Target, a PilT domain protein from Sphingobacteriaceae: MDSKVFLDANFLLDFLLKRKGYDIAFQLLSLAQKRKIKAFTNPSIIQTISFYLQKNFDPTISKVLLLELLKILTIVETDQETILNALNSPIKDIEDAIHYYTVLKHQLDYLITNDIDFLKLDSSLISIKTPTDFLKLFQD

Starting binder, a nanobody: QVQLQESGGGLVQAGGSLRLSCAVSGIDFSKAHVYWYRQAPGKQRELVAIIRPNDRPKYADSAKGRFTISRDNTKNTVYLQMDNLKPEDTAVYYCNARYAADIYWGQGTQVTVSS

Predicted structure:
């Protein structure tokens, strides 16, 4: 199965800044590096993680970290139609709605998050999982 | 070379049923992810149902309980059984396939539900 997985900012920051979730993030990104999954994110998430990287590193180091990350990840874009669909949806959090509809537009299979409110969303069309729960699909 | 051919659309009275077909050629159908979309006049295209290899079908909320997606690997065909049709189901229905890195679209079939 060629799983296509969308990764949010907090997940990527756990990896880049070696936060509490580093070990799980490393395992999931290793699956992408080994081509067992295809991992994706979007430009707004790159902008968000860039902001936090530059609080910890100078711009030269921040650029290197992002360039290395993008060897593993593919960027998907969010067009106006996708944003309009998100805003017209019942999903209350606008950023979550935009990510949800970006995943649908690009026919990705999973959205990976630790956001409890996003995880409670009963999605019939895509699978929303924690990184830990996603990894169980590949270790079993 | 890859072709998706929809059929089975038409005019039906509210409460009626239709079965749409999507015949797929030019790819290994057993590995294809097949989607049904629809687009009503003046509205954005919306996803209706998904059937992936070796996985349970998935449905949009508007389709649950009324529509059933299925596949026949011997005929390389995906079906959308639509029951208890309503005027708001009036749309052009599109078959879509994801195979490897590529996405393919059919031409669409018109479904019109009269009140």
């Amino acid at each position: 199965m060629d799983s296509k997985v969308f990764l949010d900012a907090n997940f990527l920051l756990d990896f880049l800044l070696k936060r509490k979730g580093y070990d799980i993030a490393f395992q999931l990104l290793s699956l992408a590096q080994k081509r067992k999954i295809k991992a994706f994110t979007n430009p707004s998430i790159i902008q968000t993680i860039s902001f936090y990287l530059q609080k910890n590193f100078d711009p030269t180091i921040s650029k290197v970290l992002l360039l290395e990350l993008l060897k593993i990840l593919t960027i998907v874009e969010t067009d106006q139609e996708t944003i309009l669909n998100a805003l017209n949806s019942p999903i209350k959090d606008i950023e979550d709605a935009i990510h949800y509809y970006t995943v649908l537009k690009h026919q990705l299979d999973y959205l990976i998050t630790n956001d409890i409110d996003f995880l409670k969303l009963d999605s019939s069309l895509i699978s929303i999982k924690t990184p830990t729960d996603f990894l169980k699909l590949f270790q079993d | 070379q890859v072709q998706l051919q929809e059929s089975g659309g038409g005019l039906v009275q509210a409460g009626g049923s239709l079965r749409l077909s999507c015949a797929v050629s030019g790819i290994d159908f057993s590995k294809a992810h097949v989607y049904w979309y629809r687009q009503a006049p003046g509205k954005q295209r919306e996803l209706v149902a998904i059937i992936r290899p070796n996985d349970r079908p998935k449905y949009a909320d508007s389709a649950k309980g009324r529509f059933t997606i299925s596949r026949d690997n011997t005929k390389n065909t995906v079906y959308l059984q639509m029951d208890n049709l309503k005027p708001e189901d009036t749309a052009v229905y599109y078959c879509n396939a994801r195979y490897a890195a590529d996405i393919y679209w059919g031409q669409g079939t018109q479904v019109t539900v009269s009140s």

The site centres on three target loops, Met1–Ser3, Gln107–Asp109 and Asp122–Ile126, with Lys4, Lys38 and Ser127 on neighbouring strands. Numbering runs sequentially along each chain, without an antibody scheme. All structures and outcomes here are computed, not measured. Each mutant is built on the baseline, the best design so far.

## Mutant 1: R98Y

Problem: The binder's Arg98, in CDR3, salt-bridges target Asp109 and hydrogen-bonds to Gln107's backbone, but lies against the like-charged Lys4. Would R98Y hurt binding?

Solution: Yes, it's predicted to hurt. No reliable pose emerges, perhaps because nothing makes up for the lost salt bridge.

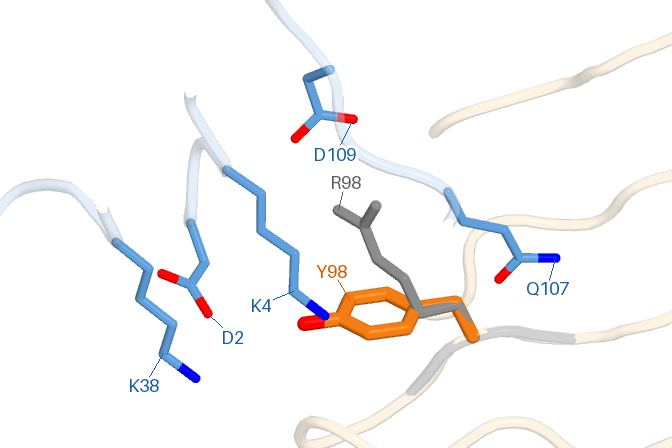
R98Y laid onto the baseline pose near Lys4, Gln107 and Asp109, with the old side chain gray, the new one orange and target residues blue. These views use one predicted model apiece and draw its polar contacts as dashes; the discussion ignores those that don't recur across predictions.

## Mutant 2: K58R

Problem: Lys58, in the binder's CDR2, rests on target Ser124 and Leu125. Predict the effect of K58R on complex formation.

Solution: Complex formation is predicted to be favoured, and this becomes the baseline. Arg58 salt-bridges Asp122, hydrogen-bonds to the backbones of Asp122 and Ile126, and packs against Leu125 and Ser127. Binder Arg52 and Arg56 also gain bonds to this loop, while Tyr59 loses one. Arginine's broad, donor-rich tip probably suits the exposed backbone.

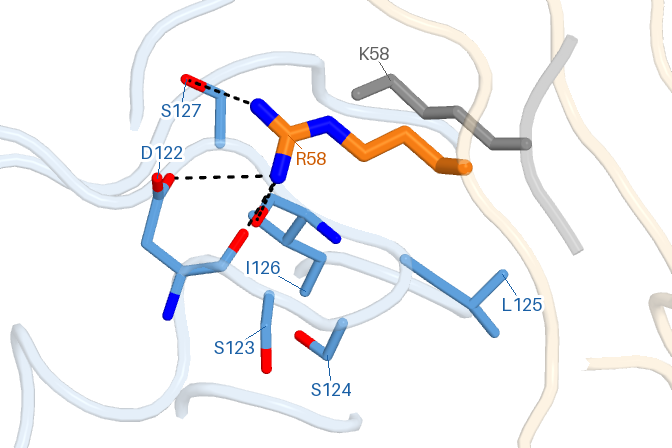
K58R beside the target's Asp122–Ser127 stretch.

## Mutant 3: A101D

Problem: Binder Ala101, in CDR3, has no steady target contact. Does A101D help or harm?

Solution: It helps predicted binding and joins the baseline. Asp101 forms salt bridges with target Lys4 and Lys38, which likely outweigh binder Arg56 losing its bridge to Asp122.

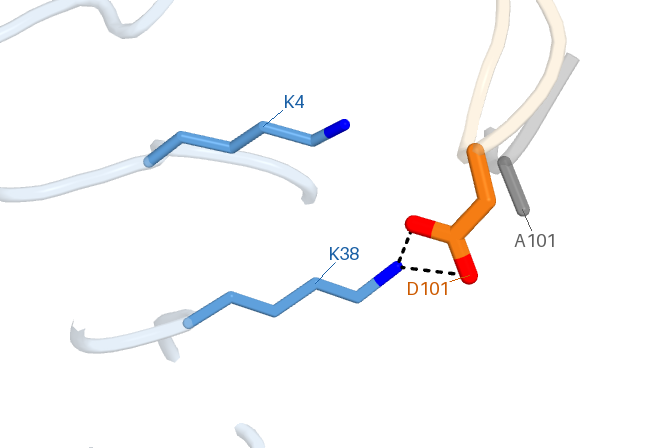
A101D with target Lys4 and Lys38.

## Mutant 4: Y35W, R56K, N96G, R98P

Problem: Binder Tyr35 (CDR1) and Asn96 (CDR3) contact target Gln107, Arg56 bonds to Asp122's backbone, and Arg98 now bridges Asp2 and Asp109. Would these four replacements make binding worse or better?

Solution: Far worse, by prediction, with no dependable pose. Glycine and proline remove polar side chains and may reshape CDR3, but no single replacement can be blamed.

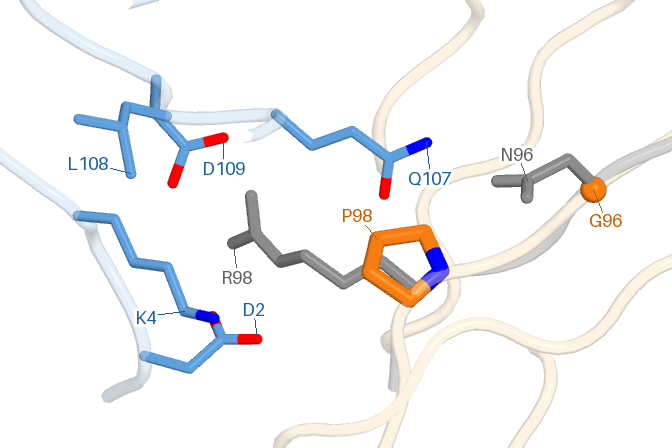
R98P and N96G laid onto the baseline pose near target Asp2, Gln107 and Asp109.

## Mutant 5: R98L

Problem: Besides its salt bridges, binder Arg98 bonds to the backbones of target Asp2 and Gln107. Would R98L hurt?

Solution: Yes, badly, in the model, and the pose is uncertain. Leucine removes the repulsion with Lys4, but this baseline seems to need the charge facing the aspartates.

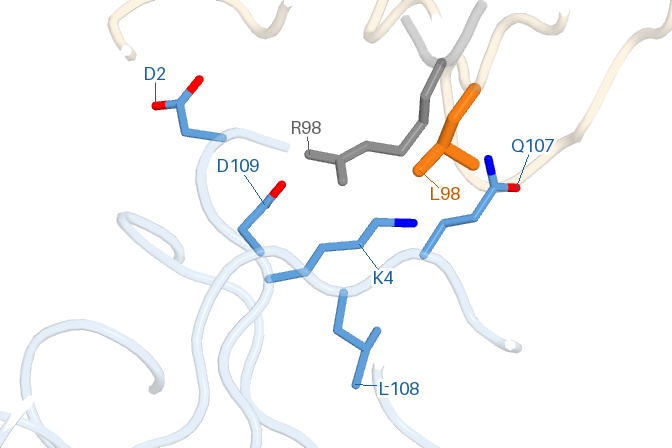
R98L near target Asp2, Lys4, Gln107 and Asp109.

## Mutant 6: R52L

Problem: Binder Arg52, in CDR2, salt-bridges target Asp109 and bonds to Leu125's backbone. What does R52L do to complex formation?

Solution: It is predicted to be strongly disfavoured, with no convincing pose. Leucine can make neither polar contact, so a link between two target loops is probably lost.

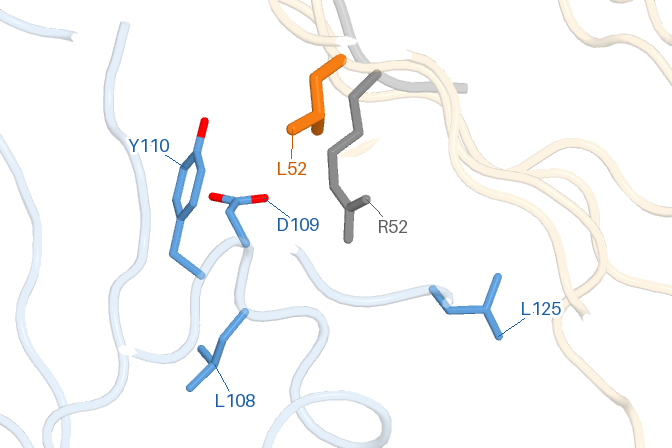
R52L near target Leu108, Asp109, Tyr110 and Leu125.

## Mutant 7: Y35K, I50L, R58S, Y59W

Problem: Binder Tyr35 leans on target Gln107. In CDR2, Ile50 packs against Leu125, Tyr59 grazes it, and Arg58 grips the surrounding backbone. Does this set help or harm?

Solution: It harms predicted binding greatly and leaves no trustworthy pose. Serine is probably too short to do Arg58's job, though the other replacements may contribute.

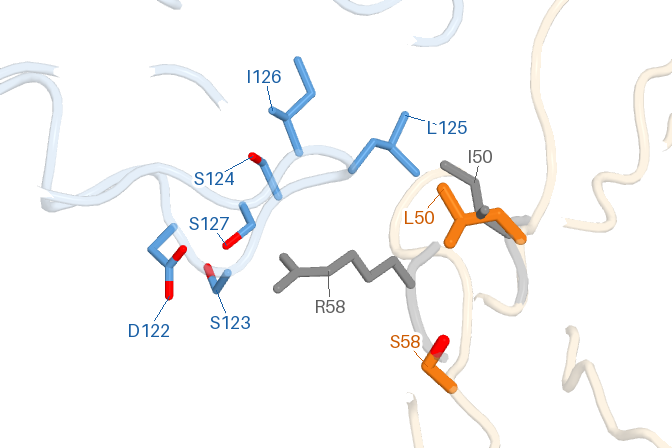
R58S and I50L laid onto the baseline pose beside target Asp122–Ser127.

## Mutant 8: R52Y

Problem: Binder Arg52 spans target Asp109 and Leu125. Would R52Y be worse or better?

Solution: Much worse, as modelled. Tyr52 only brushes those residues, and binder Arg56, Arg58 and Arg98 lose polar contacts too, although Ala60 gains packing on Leu125. With leucine also faring poorly, the position appears to need arginine's charge and reach.

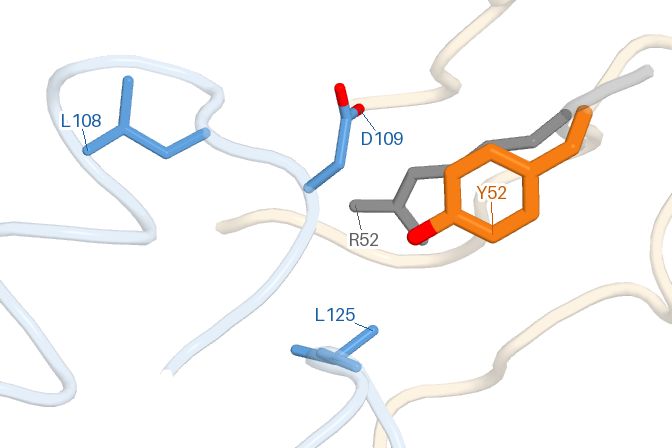
R52Y with target Leu108, Asp109 and Leu125.

## Mutant 9: R98Y again

Problem: The baseline now carries Arg58 and Asp101, and its Arg98 bridges target Asp2 and Asp109. Would R98Y hurt here?

Solution: Yes, the predicted loss is large, again without a reliable pose. The added contacts apparently cannot cover for those salt bridges.

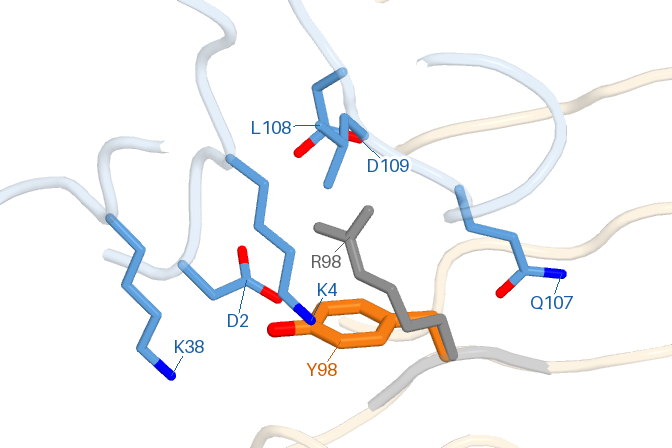
R98Y laid onto the baseline pose near target Asp2, Lys4 and Asp109.

## Mutant 10: H33R

Problem: Binder His33, in CDR1, lightly touches target Asp2 and Asp109. Predict how H33R affects complex formation.

Solution: The model strongly disfavours it. Arg33 salt-bridges Asp109 and bonds to Asp2's backbone, but binder Arg52, Arg58 and Arg98 lose backbone bonds, and Asp101 ends up near the like-charged Asp2. Another cation may crowd a patch that Arg52 and Arg98 already serve.

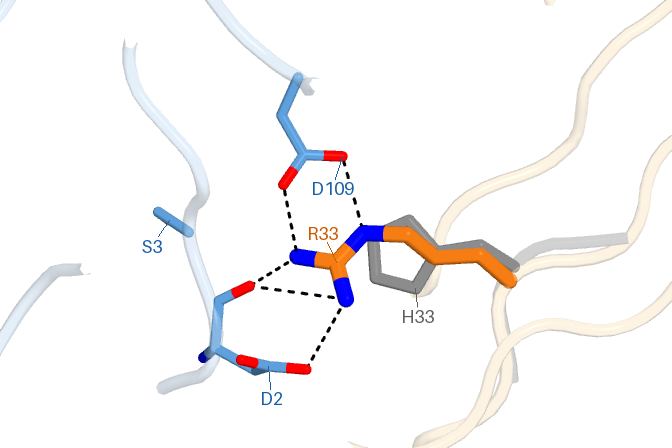
H33R with target Asp2, Ser3 and Asp109.

## Mutant 11: H33K, R58V, Y59L, R98Q

Problem: Binder His33 and Arg98 face target Asp2 and Asp109, Arg58 holds the Asp122 loop, and Tyr59 skims Leu125. Do these replacements help or harm?

Solution: They do heavy predicted harm, and the pose is unresolved. Losing Arg58's backbone bonds is a plausible cause, but the effects cannot be separated.

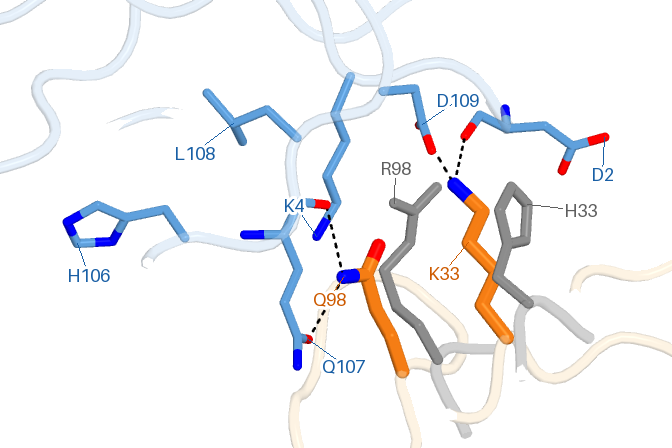
R98Q and H33K near target Asp2, Lys4, Gln107 and Asp109.

## Mutant 12: N96F

Problem: Binder Asn96 hydrogen-bonds to target Gln107. Would N96F make binding worse or better?

Solution: Far worse, the model says. Phe96 finds no steady contact and the binder shifts: Tyr35 and Tyr37 leave Gln107, while new contacts form with target Ser3, Tyr110 and Leu137. A bulky nonpolar ring likely fits this polar spot poorly.

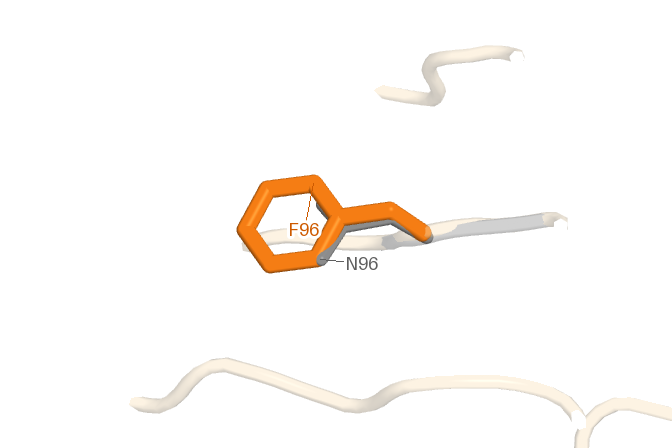
N96F with the old binder laid onto the new pose, and no target residue close enough to draw.

## Mutant 13: A100D

Problem: Binder Ala100, in CDR3, just brushes target Asp2 and Lys4. Would A100D hurt?

Solution: No, likely no real effect on predicted binding, so the baseline stays. Asp100 only grazes Lys4, forming no salt bridge, and binder Arg56 loses its bond to Asp122. Being near an opposite charge seems insufficient.

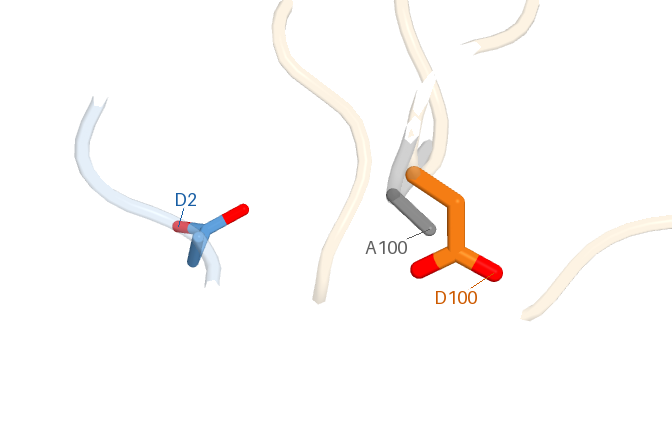
A100D near target Asp2.

## Mutant 14: H33K, P53T, R98L, I103N

Problem: Binder His33 grazes the target aspartates that Arg98 bridges, Pro53 (CDR2) has no steady contact, and Ile103 (CDR3) brushes Gln107. How does this set affect complex formation?

Solution: Complex formation is predicted to be favoured, and all four replacements enter the baseline. Lys33 salt-bridges Asp109 and bonds to Asp2's backbone. Leu98 packs against Gln107, Asn103 hydrogen-bonds to it, and Thr53 makes no lasting contact.

R98L alone fared badly, so Lys33 may be taking over Arg98's role without the repulsion from Lys4. Mutant 11 also moved the charge this way, but gave up Arg58. No replacement here can be credited individually.

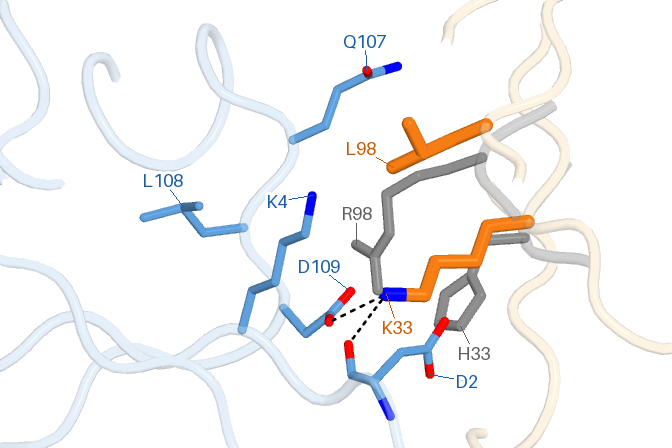
R98L and H33K with target Asp2, Lys4, Gln107 and Asp109.

## Mutant 15: R56E

Problem: Binder Arg56, in CDR2, now only skims target Ser123. Does R56E help or harm?

Solution: It harms predicted binding and is dropped. Glu56 grazes Tyr110 and Ser127. Binder Arg58 gains a bond to Ser127, but Arg52 loses its bonds to the backbones of Leu108 and Leu125. The reversed charge may disturb Arg52, though the contacts don't show how.

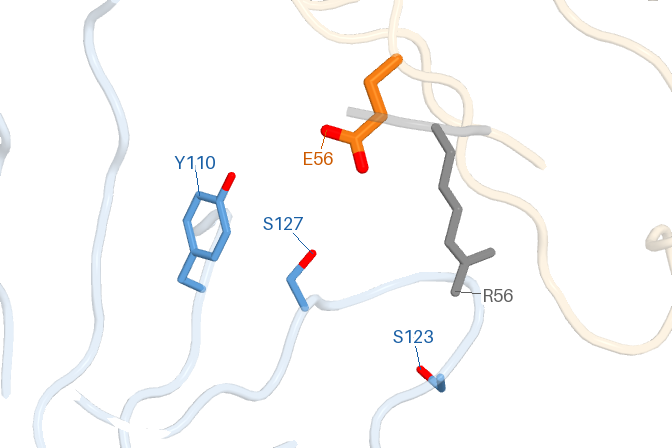
R56E with target Tyr110, Ser123 and Ser127.

## What this target wants

The best design is mutant 14, carrying H33K, P53T, K58R, R98L, A101D and I103N. Its predicted binding is far better than the start's, with moderate confidence in the interface.

Final sequence: QVQLQESGGGLVQAGGSLRLSCAVSGIDFSKAKVYWYRQAPGKQRELVAIIRTNDRPRYADSAKGRFTISRDNTKNTVYLQMDNLKPEDTAVYYCNALYADDNYWGQGTQVTVSS

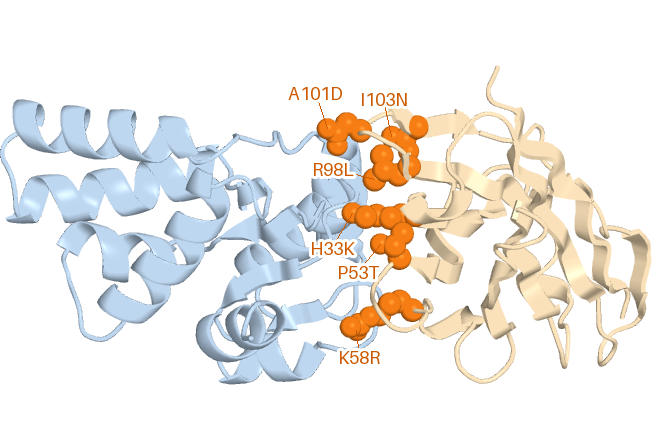
The final complex, target pale blue and binder pale orange, with side chains that differ from the start as orange spheres.

The predictions favour arginine at binder position 52, linking target Asp109 to the backbone of Leu125, and at 58, gripping the Asp122 loop. They favour aspartate at 101 for Lys4 and Lys38, and one more cation facing Asp2 and Asp109, best supplied so far by Lys33 accompanied by Leu98.

Target Gln107 is met by small hydrogen-bonding side chains at 96 and 103 and by packing from Tyr35 and Leu98. Leu125 takes nonpolar packing from binder Leu47, Ile50 and Ala60.

The predictions argue against uncharged residues at 52, a bulky ring at 96, glutamate at 56, adding Arg33 while Arg98 remains, and removing Arg98 with nothing to replace its charge.